# Fitting a helical minibinder to serine O-acetyltransferase

How does a helix hold on to a surface built mostly from strands and loops? This site on a serine O-acetyltransferase from Micrococcales mixes small hydrophobic patches with exposed backbone and charged arginines. A binder has to cover the greasy parts while compensating any polar group it takes away from water.

The target sequence: MTSLGDAIRTDYSRIQPGRKYSVLRALDATTTNPGMLATLIYRLQCLLFDRGYRRLAGLARVANNSLTGADILPGSSIGAGLLLPHPNGVVIGHGVRIGSSCTILQGVTIGEKFADGRAPHDYPQIGNGVVIGAGAILLGNLAVGDGASIAANAVVLSDVPANSVVAGSPARIIRTLTSPDFRYEA

The starting binder, a 69-residue minibinder: MERPLSDDEVVRAFRFITMIAANGDQFSEEELEAAYQLAKQMKAQDPDYAELVGVPYEELERQLAERRS

Structure prediction before any mutation:
């Protein structure tokens, strides 16, 4: 269970590695780093949503979309250390679960799959340390394992194993890391 | 740079290339050039690798051109 402050500290460390954290430094970063702004607003949106302030959480969602171009719906769960190098065009549905230390590039869509309307409510579950390339689309009830890498514009419709690199539409496994030394931590 | 990349090298190279291309403002021209040359090598060696790195390859090319203009 990560506090709001711990999550923001870890988010900040992704854009300023090695620099000492303070709340003022995190707030200052949002004036020049749109990804940090998007992440901060999202964390505040989560706090409001979790405390039952659904209208305020909705306003935070709209503000985030207007200011940064990211549309991350209330009800989603994203672990600490989120890096959004370019938040514009990121869409993350309300049922999506994402682990810690993930990187999500511009134009990525993560949400439910609409298979002719019969089973509309399944959402991806994404592990820790995942890198998702620009414009990738991840839809439906699927799991992306820890340390996976999703190529730009990939269309992911089924599970991605841990430490794998996938590409294409539909996505296929290109290679899988065999070394035990590869680790991602929140 | 003719030898085939191992599975581990491909995974690490893709992540390196993607992170540098995405965050180019935070890296030196030397770092961008290194990522670009690695992407170029991958692109030339295998159609699967070309599909994997094509977008960040083009982005690195654009960023390097801007720094040199």
């Amino acid at each position: 269970m990560t506090s709001l402050g711990d999550a923001i500290r870890t988010d900040y460390s992704r854009i300023q590695p090695g620099r000492k954290y303070s709340v003022l430094r995190a707030l200052d970063a949002t004036t020049t780093n749109p990804g940090m702004l998007a992440t901060l607003i999202y964390r505040l949106q989560c706090l409001l949503f979790d405390r039952g302030y659904r209208r305020l959480a909705g306003l935070a969602r709209v503000a985030n979309n207007s200011l940064t171009g990211a549309d991350i719906l209330p009800g989603s769960s994203i672990g600490a250390g989120l890096l959004l190098p370019h938040p514009n065009g990121v869409v993350i549905g309300h049922g999506v679960r994402i682990g810690s230390s993930c990187t999500i590039l511009q134009g990525v869509t993560i949400g439910e799959k609409f298979a002719d309307g019969r089973a509309p409510h399944d959402y991806p579950q994404i592990g820790n340390g995942v890198v998702i390339g620009a414009g990738a689309i991840l839809l439906g009830n699927l799991a992306v394992g820890d340390g996976a890498s999703i190529a730009a514009n990939a269309v992911v419709l089924s599970d991605v194993p841990a430490n794998s690199v996938v590409a294409g539409s539909p996505a296929r496994i290109i290679r899988t890391l065999t070394s035990p030394d590869f680790r991602y931590e929140a | 740079m003719e030898r085939p990349l191992s599975d581990d090298e491909v995974v690490r190279a893709f992540r390196f290339i993607t992170m540098i291309a995405a965050n180019g403002d935070q890296f030196s021209e030397e770092e961008l050039e290194a990522a670009y040359q690695l992407a170029k090598q991958m692109k030339a060696q295998d159609p699967d690798y070309a599909e994997l790195v094509g977008v960040p390859y083009e982005e690195l090319e654009r960023q390097l051109a801007e720094r040199r203009s």

Every structure and effect on binding here is a prediction model's presumably reasonable guess, and none has been measured. A script chooses the edits and applies them to the best design so far, called the baseline.

## Design 1: R15->Y

Binder R15, on helix 1, hydrogen-bonds to the target's backbone at G129, G147 and A148. It also bonds to target S149 and Y184 and rests against V131. Engineered into the baseline, R15->Y is predicted to loosen binding greatly.

The model can no longer place the binder reliably. Tyrosine's hydroxyl probably cannot replace a guanidinium group, which donates hydrogen bonds in several directions at once. The edit is dropped.

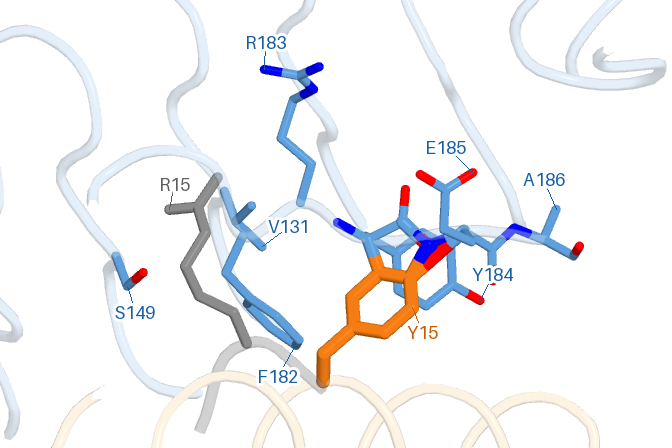
R15->Y near target V131, S149 and Y184, with the old side chain in gray, the new one in orange and target residues in blue. The close-ups each come from a single predicted structure, whose polar contacts are dashed; the text goes by what most predictions agree on, which may be fewer bonds.

## Design 2: R15->Y + E51->R

The same replacement of the backbone-binding R15 comes with a charge reversal at binder E51, which forms a salt bridge with target R172. The binder's predicted grip is thereby much loosened.

Again there is no trustworthy pose. An arginine facing target R172 could add repulsion, but R15->Y alone already causes a large loss. Neither edit is kept.

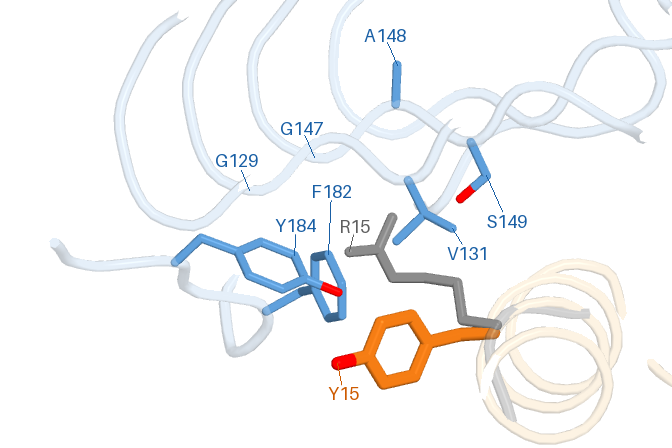
R15->Y, with the variant laid onto the earlier pose beside target G129, G147, A148 and S149.

## Design 3: R15->M + A22->P

Alongside R15, this design changes binder A22, which sits against target P85 and L105 and makes a backbone hydrogen bond to H86. By the model's reckoning, the variant is a far weaker binder than the baseline.

Its placement is uncertain, and either edit could be responsible: methionine's side chain donates no hydrogen bonds, and proline tends to disrupt a helix. Both are dropped.

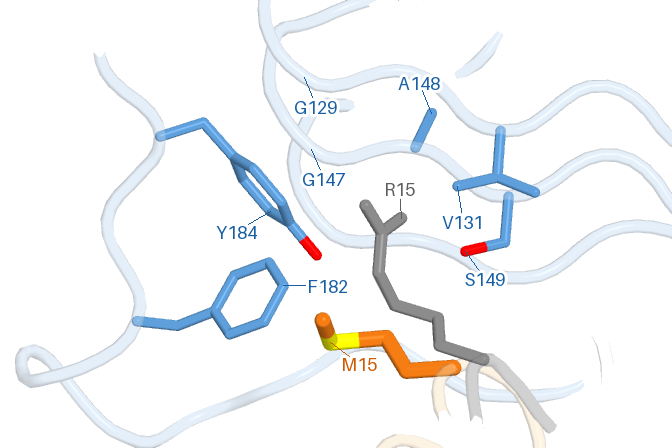
R15->M, with the variant superimposed on the earlier pose near target G129, V131, G147 and S149.

## Design 4: P4->E + T18->V

Binder P4 lies in a loop with no lasting target contact, while T18 grazes target L105 and V131. Swapping in P4->E + T18->V is expected to make a stronger binder.

E4 stays free and V18 grazes the same residues, so the contacts do not explain the gain. Trading a hydroxyl for a methyl may suit these hydrophobic neighbors, but neither edit is tested alone. Both enter the baseline.

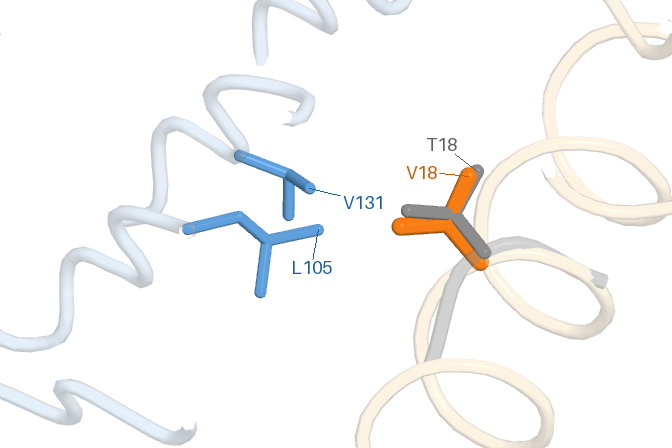
T18->V beside target L105 and V131.

## Design 5: F14->S

Binder F14 lays its ring against target S149, I150, A151 and V165. Introduced into the baseline, F14->S sharply loosens predicted binding.

The model finds no dependable arrangement for the pair. Small, polar serine probably leaves bare a patch that the ring covers. F14 stays.

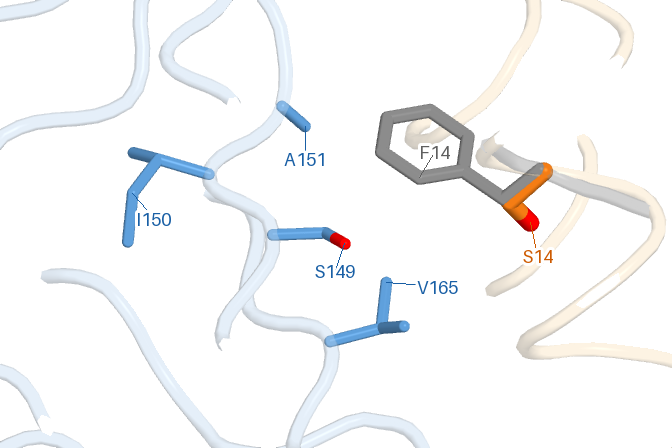
F14->S, with the variant laid onto the earlier pose against target S149, I150, A151 and V165.

## Design 6: N23->M

The binder is altered by N23->M, at a helix 1 position that leans on target P85. Its computed grip on the target is thereby tightened.

M23 keeps that contact and also reaches target L83. A flexible, nonpolar side chain plausibly suits a proline and a leucine better than an amide does. The edit is carried forward.

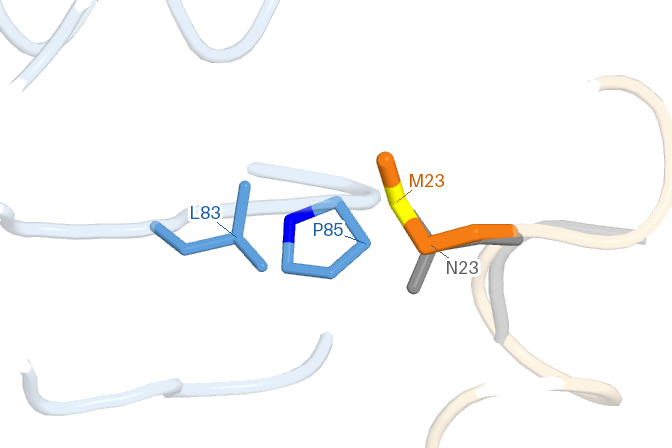
N23->M next to target L83 and P85.

## Design 7: F16->E + Y49->L

Binder F16 has no regular partner on the target. Y49, on helix 3, lies against target I174 and R175 and hydrogen-bonds to the latter. The model reckons this variant a stronger binder than the baseline.

E16 remains off the interface, and L49 touches only target R175, without the hydrogen bond. Elsewhere, binder R15 settles against target G147 and binder V18 against target V131, while binder E51 leaves target A167. Helix 1 may be seated better, though the credit cannot be assigned to either edit. Both join the baseline.

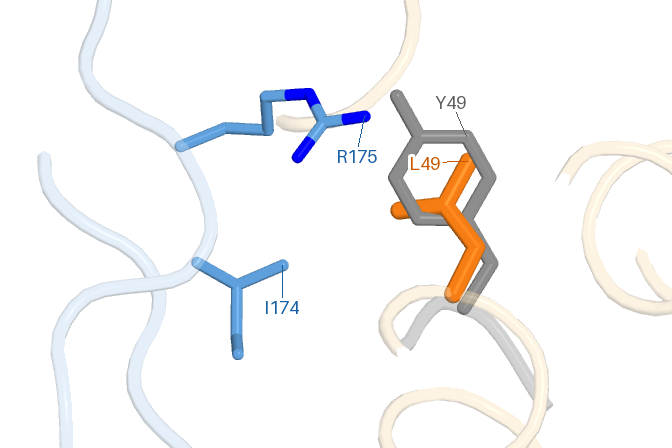
Y49->L beside target I174 and R175.

## Design 8: Q45->E

Binder Q45, on helix 2, only brushes target R175. Swapping in Q45->E is predicted to leave an about equally good binder.

Despite its negative charge, E45 forms no lasting contact with the target. It is probably too peripheral to pair with the arginine. The baseline is unchanged.

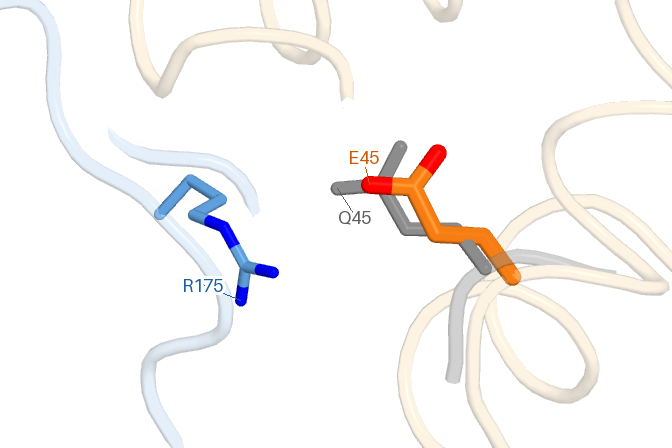
Q45->E near target R175.

## Design 9: R12->L + F14->Y

Binder R12 rests on target F182, and binder F14 now covers target S149, A151 and V165. Built into the baseline, these edits roughly preserve modelled binding.

L12 touches target L177 as well as F182, whereas Y14 keeps only target S149. The position seems to accept another aromatic ring, although a gain from one edit could hide a loss from the other. Neither is adopted.

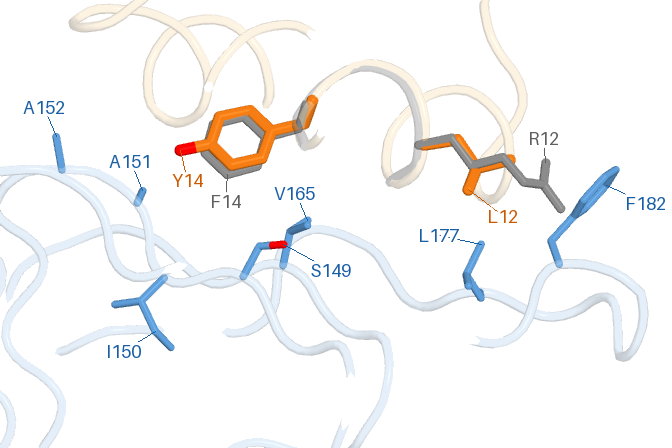
F14->Y and R12->L among target S149, A151, V165, L177 and F182.

## Design 10: L49->F

The binder is altered by L49->F, where the leucine lies along target R175. Its predicted grip loosens.

F49 touches both I174 and R175 on the target, but binder V18 loses target V131. As may also be true of the original tyrosine, a ring here could hold helix 1 in a less favorable position. An added local contact need not help the whole interface, and L49 stays.

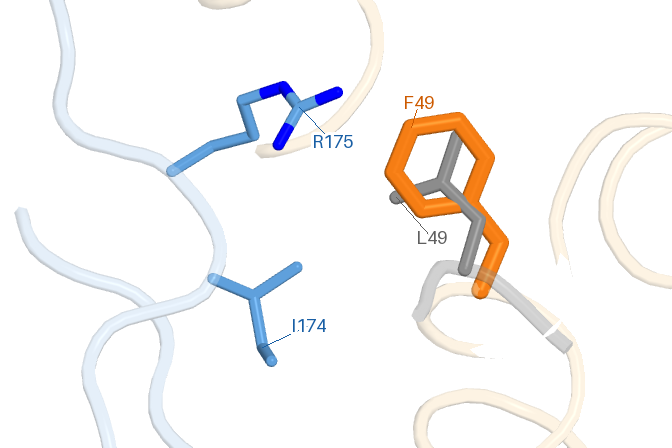
L49->F against target I174 and R175.

## Design 11: E2->K + Q41->H

Neither binder E2, near the N-terminus, nor Q41, on helix 2, consistently meets the target. By the model's reckoning, the variant binds about as well as the baseline.

K2 and H41 also stay clear of the interface, which likely explains the indifference. The baseline stands.

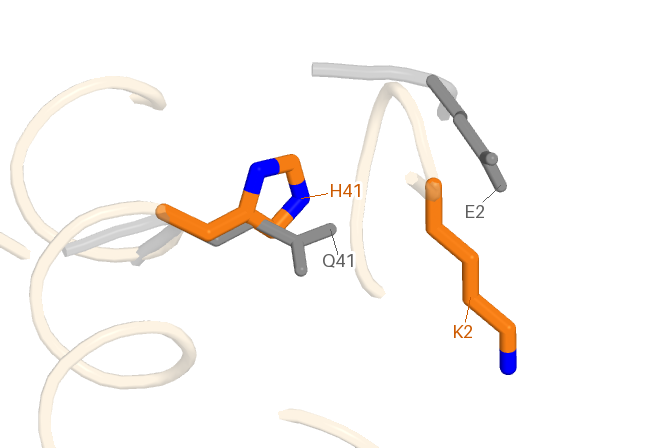
E2->K and Q41->H, with no target residue close enough to draw.

## Design 12: M19->L + D46->E

Binder M19 contacts target L83 and T103, and the binder's loop residue D46 forms a salt bridge with target R175. Swapping in both edits is expected to leave a far weaker binder.

E46 keeps the bridge, but L19 merely skims target L83. Binder V10, F14 and V18 also lose contact with target R175, A151 and V131, respectively. Branched leucine may lack methionine's reach, or the longer glutamate may shift the binder. Both edits are discarded.

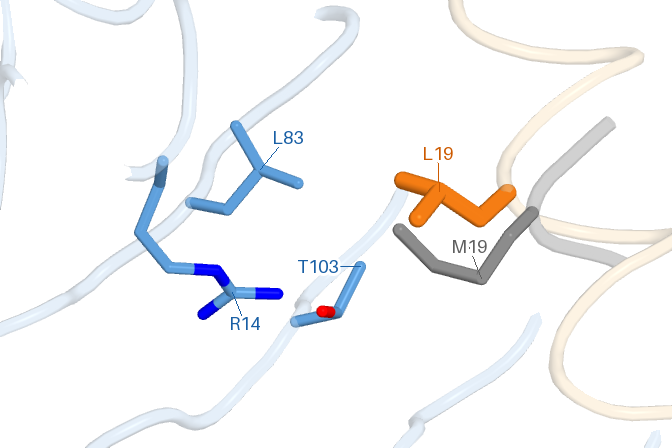
M19->L near target R14, L83 and T103.

## Design 13: D7->T

Binder D7 lies against target R175 and forms a salt bridge with it. Engineered into the baseline, D7->T leaves predicted binding about the same.

T7 still touches the arginine but cannot pair with its charge. That bridge appears dispensable, perhaps because binder D46 also offers the arginine an acidic partner. The baseline keeps D7.

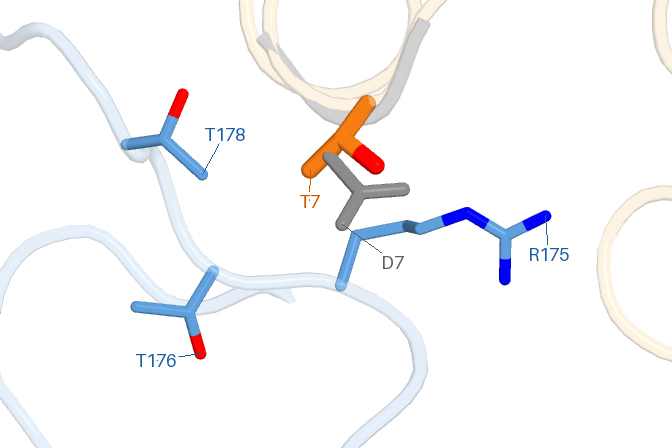
D7->T beside target R175, T176 and T178.

## Design 14: D8->R + L52->F

Binder D8 sits against target L177 and T178, hydrogen-bonding to the T178 side chain and the backbone of T178 and S179. Binder L52 touches target V165. With both replaced, the computed grip is much looser.

R8 finds a salt bridge with target D181 but gives up the aspartate's hydrogen bonds. F52 adds target A151, while binder F14 loses target V165 and binder V11 loses target R175 and T176. Lost backbone bonding and crowding by the new ring are both plausible causes. Neither edit is kept.

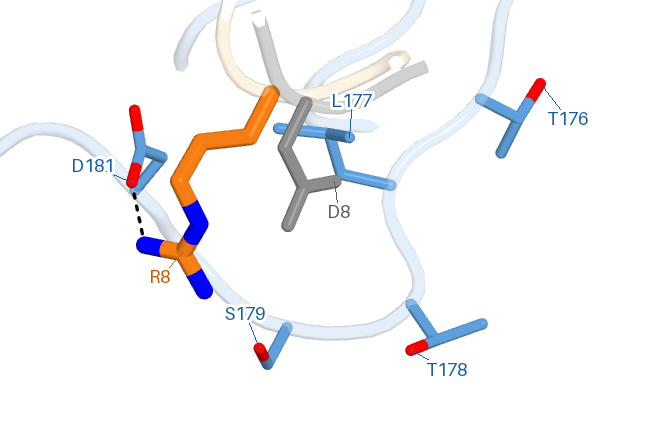
D8->R near target L177, T178, S179 and D181.

## Design 15: A22->L

Binder A22 tucks its methyl against target P85 and L105, with its backbone bonded to target H86. The model rates the A22->L variant a far weaker binder than the baseline.

L22 still touches target P85 and L105, but the hydrogen bond disappears. Binder V18, M19 and M23 also lose target V131, T103 and P85, respectively. The larger side chain probably wedges this end of the helix away, and A22 is retained.

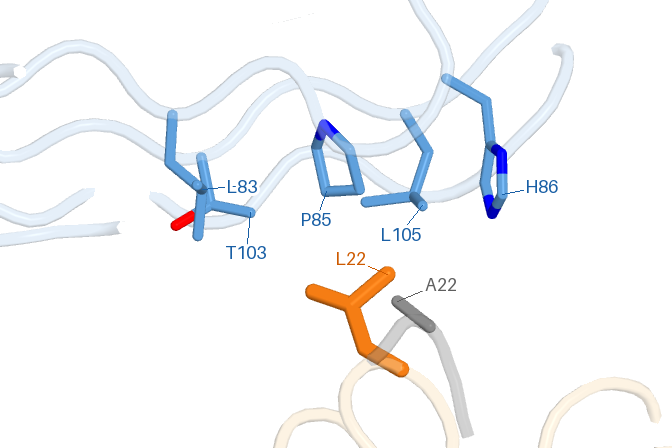
A22->L among target L83, P85, H86, T103 and L105.

## Design 16: Q37->E + A65->R

Binder Q37, on helix 2, and A65, on helix 3, have no persistent target contacts. Swapping in these edits is predicted to give a comparably good binder.

Neither new side chain engages the target, so their charges presumably matter little to it. The baseline stays as it is.

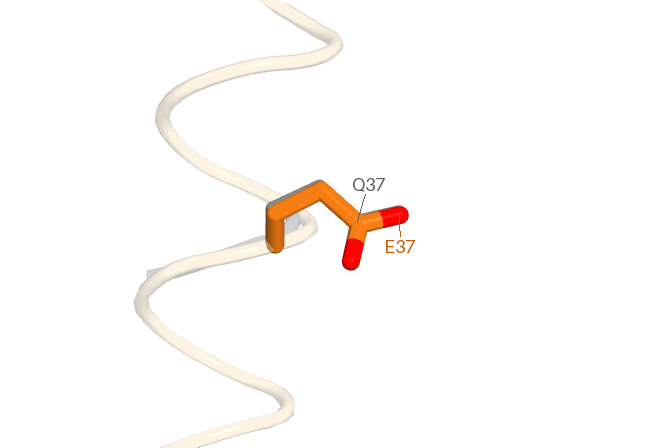
Q37->E, with no target residue near enough to show.

## Design 17: R12->H

Binder R12 leans on the ring of target F182. Placed in the baseline, R12->H is expected to roughly preserve binding.

H12 touches target L177 instead. Together with the leucine in design 9, this suggests a tolerant position that does not need a full positive charge. The edit is not carried forward.

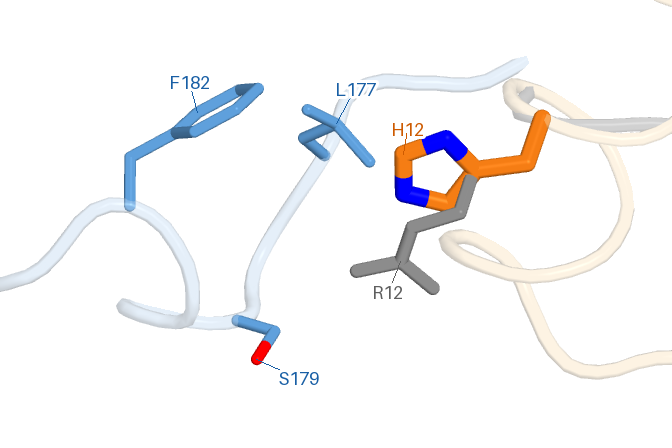
R12->H near target L177, S179 and F182.

## Design 18: D8->M + Q26->D

The binder is altered at D8, which hydrogen-bonds to target T178 and S179, and at Q26, which lightly brushes target I15. Its predicted grip is thereby loosened.

M8 touches target L177 without hydrogen bonding, and D26 has no regular contact. As in design 14, binder V11 loses target R175 and T176. The shared pattern suggests that D8 anchors this end of the helix, though it is never edited alone. Both edits are dropped.

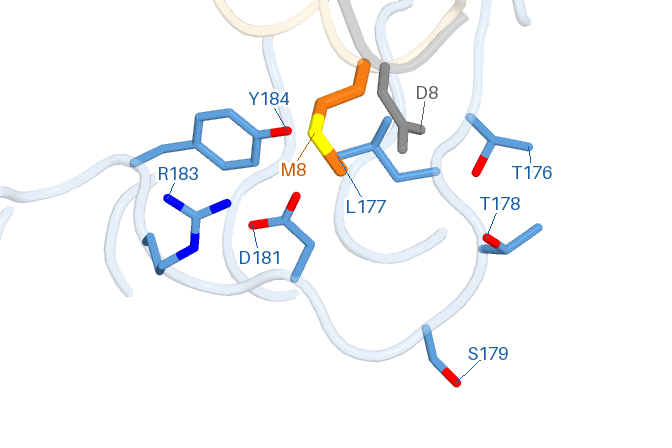
D8->M beside target T176, L177, T178 and S179.

## What this target wants from a binder

The best overall is design 7, which carries P4->E + F16->E + T18->V + N23->M + Y49->L. It is predicted to bind far better than the start, with a confidently modelled interface.

Its sequence: MERELSDDEVVRAFREIVMIAAMGDQFSEEELEAAYQLAKQMKAQDPDLAELVGVPYEELERQLAERRS

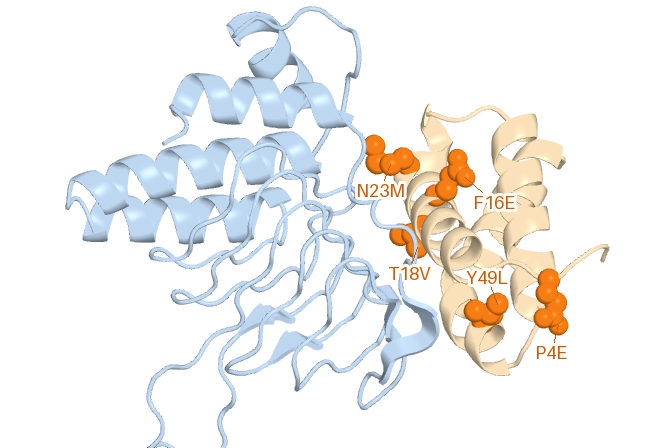
The final complex, with the target in pale blue, the binder in pale orange and side chains that differ from the start as orange spheres.

The predictions favor a closely seated helix 1 whose polar side chains engage the target's backbone. Binder R15 does this at target G129, G147 and A148. Binder D8 appears to play a similar part at target T178 and S179, though that evidence comes from paired edits.

Around these anchors, the predictions favor nonpolar side chains sized to fit. On the binder, that means an aromatic ring at 14, a small alanine at 22 and methionine at 23. Valine at 18 and methionine at 19 are reasonable choices with less direct support.

Along the target's R172 to R175 stretch, the model prefers leucine to phenylalanine at binder position 49. Binder D46, D48 and E51 supply acidic partners for the arginines, although their individual value is untested and the salt bridge from binder D7 seems optional. Binder position 12 and several positions away from the interface tolerate change.

The edits to avoid, by these predictions, are those that give up hydrogen bonds to the target's backbone, replace the ring at binder position 14 with a small polar group, or add bulk at 22 or 49.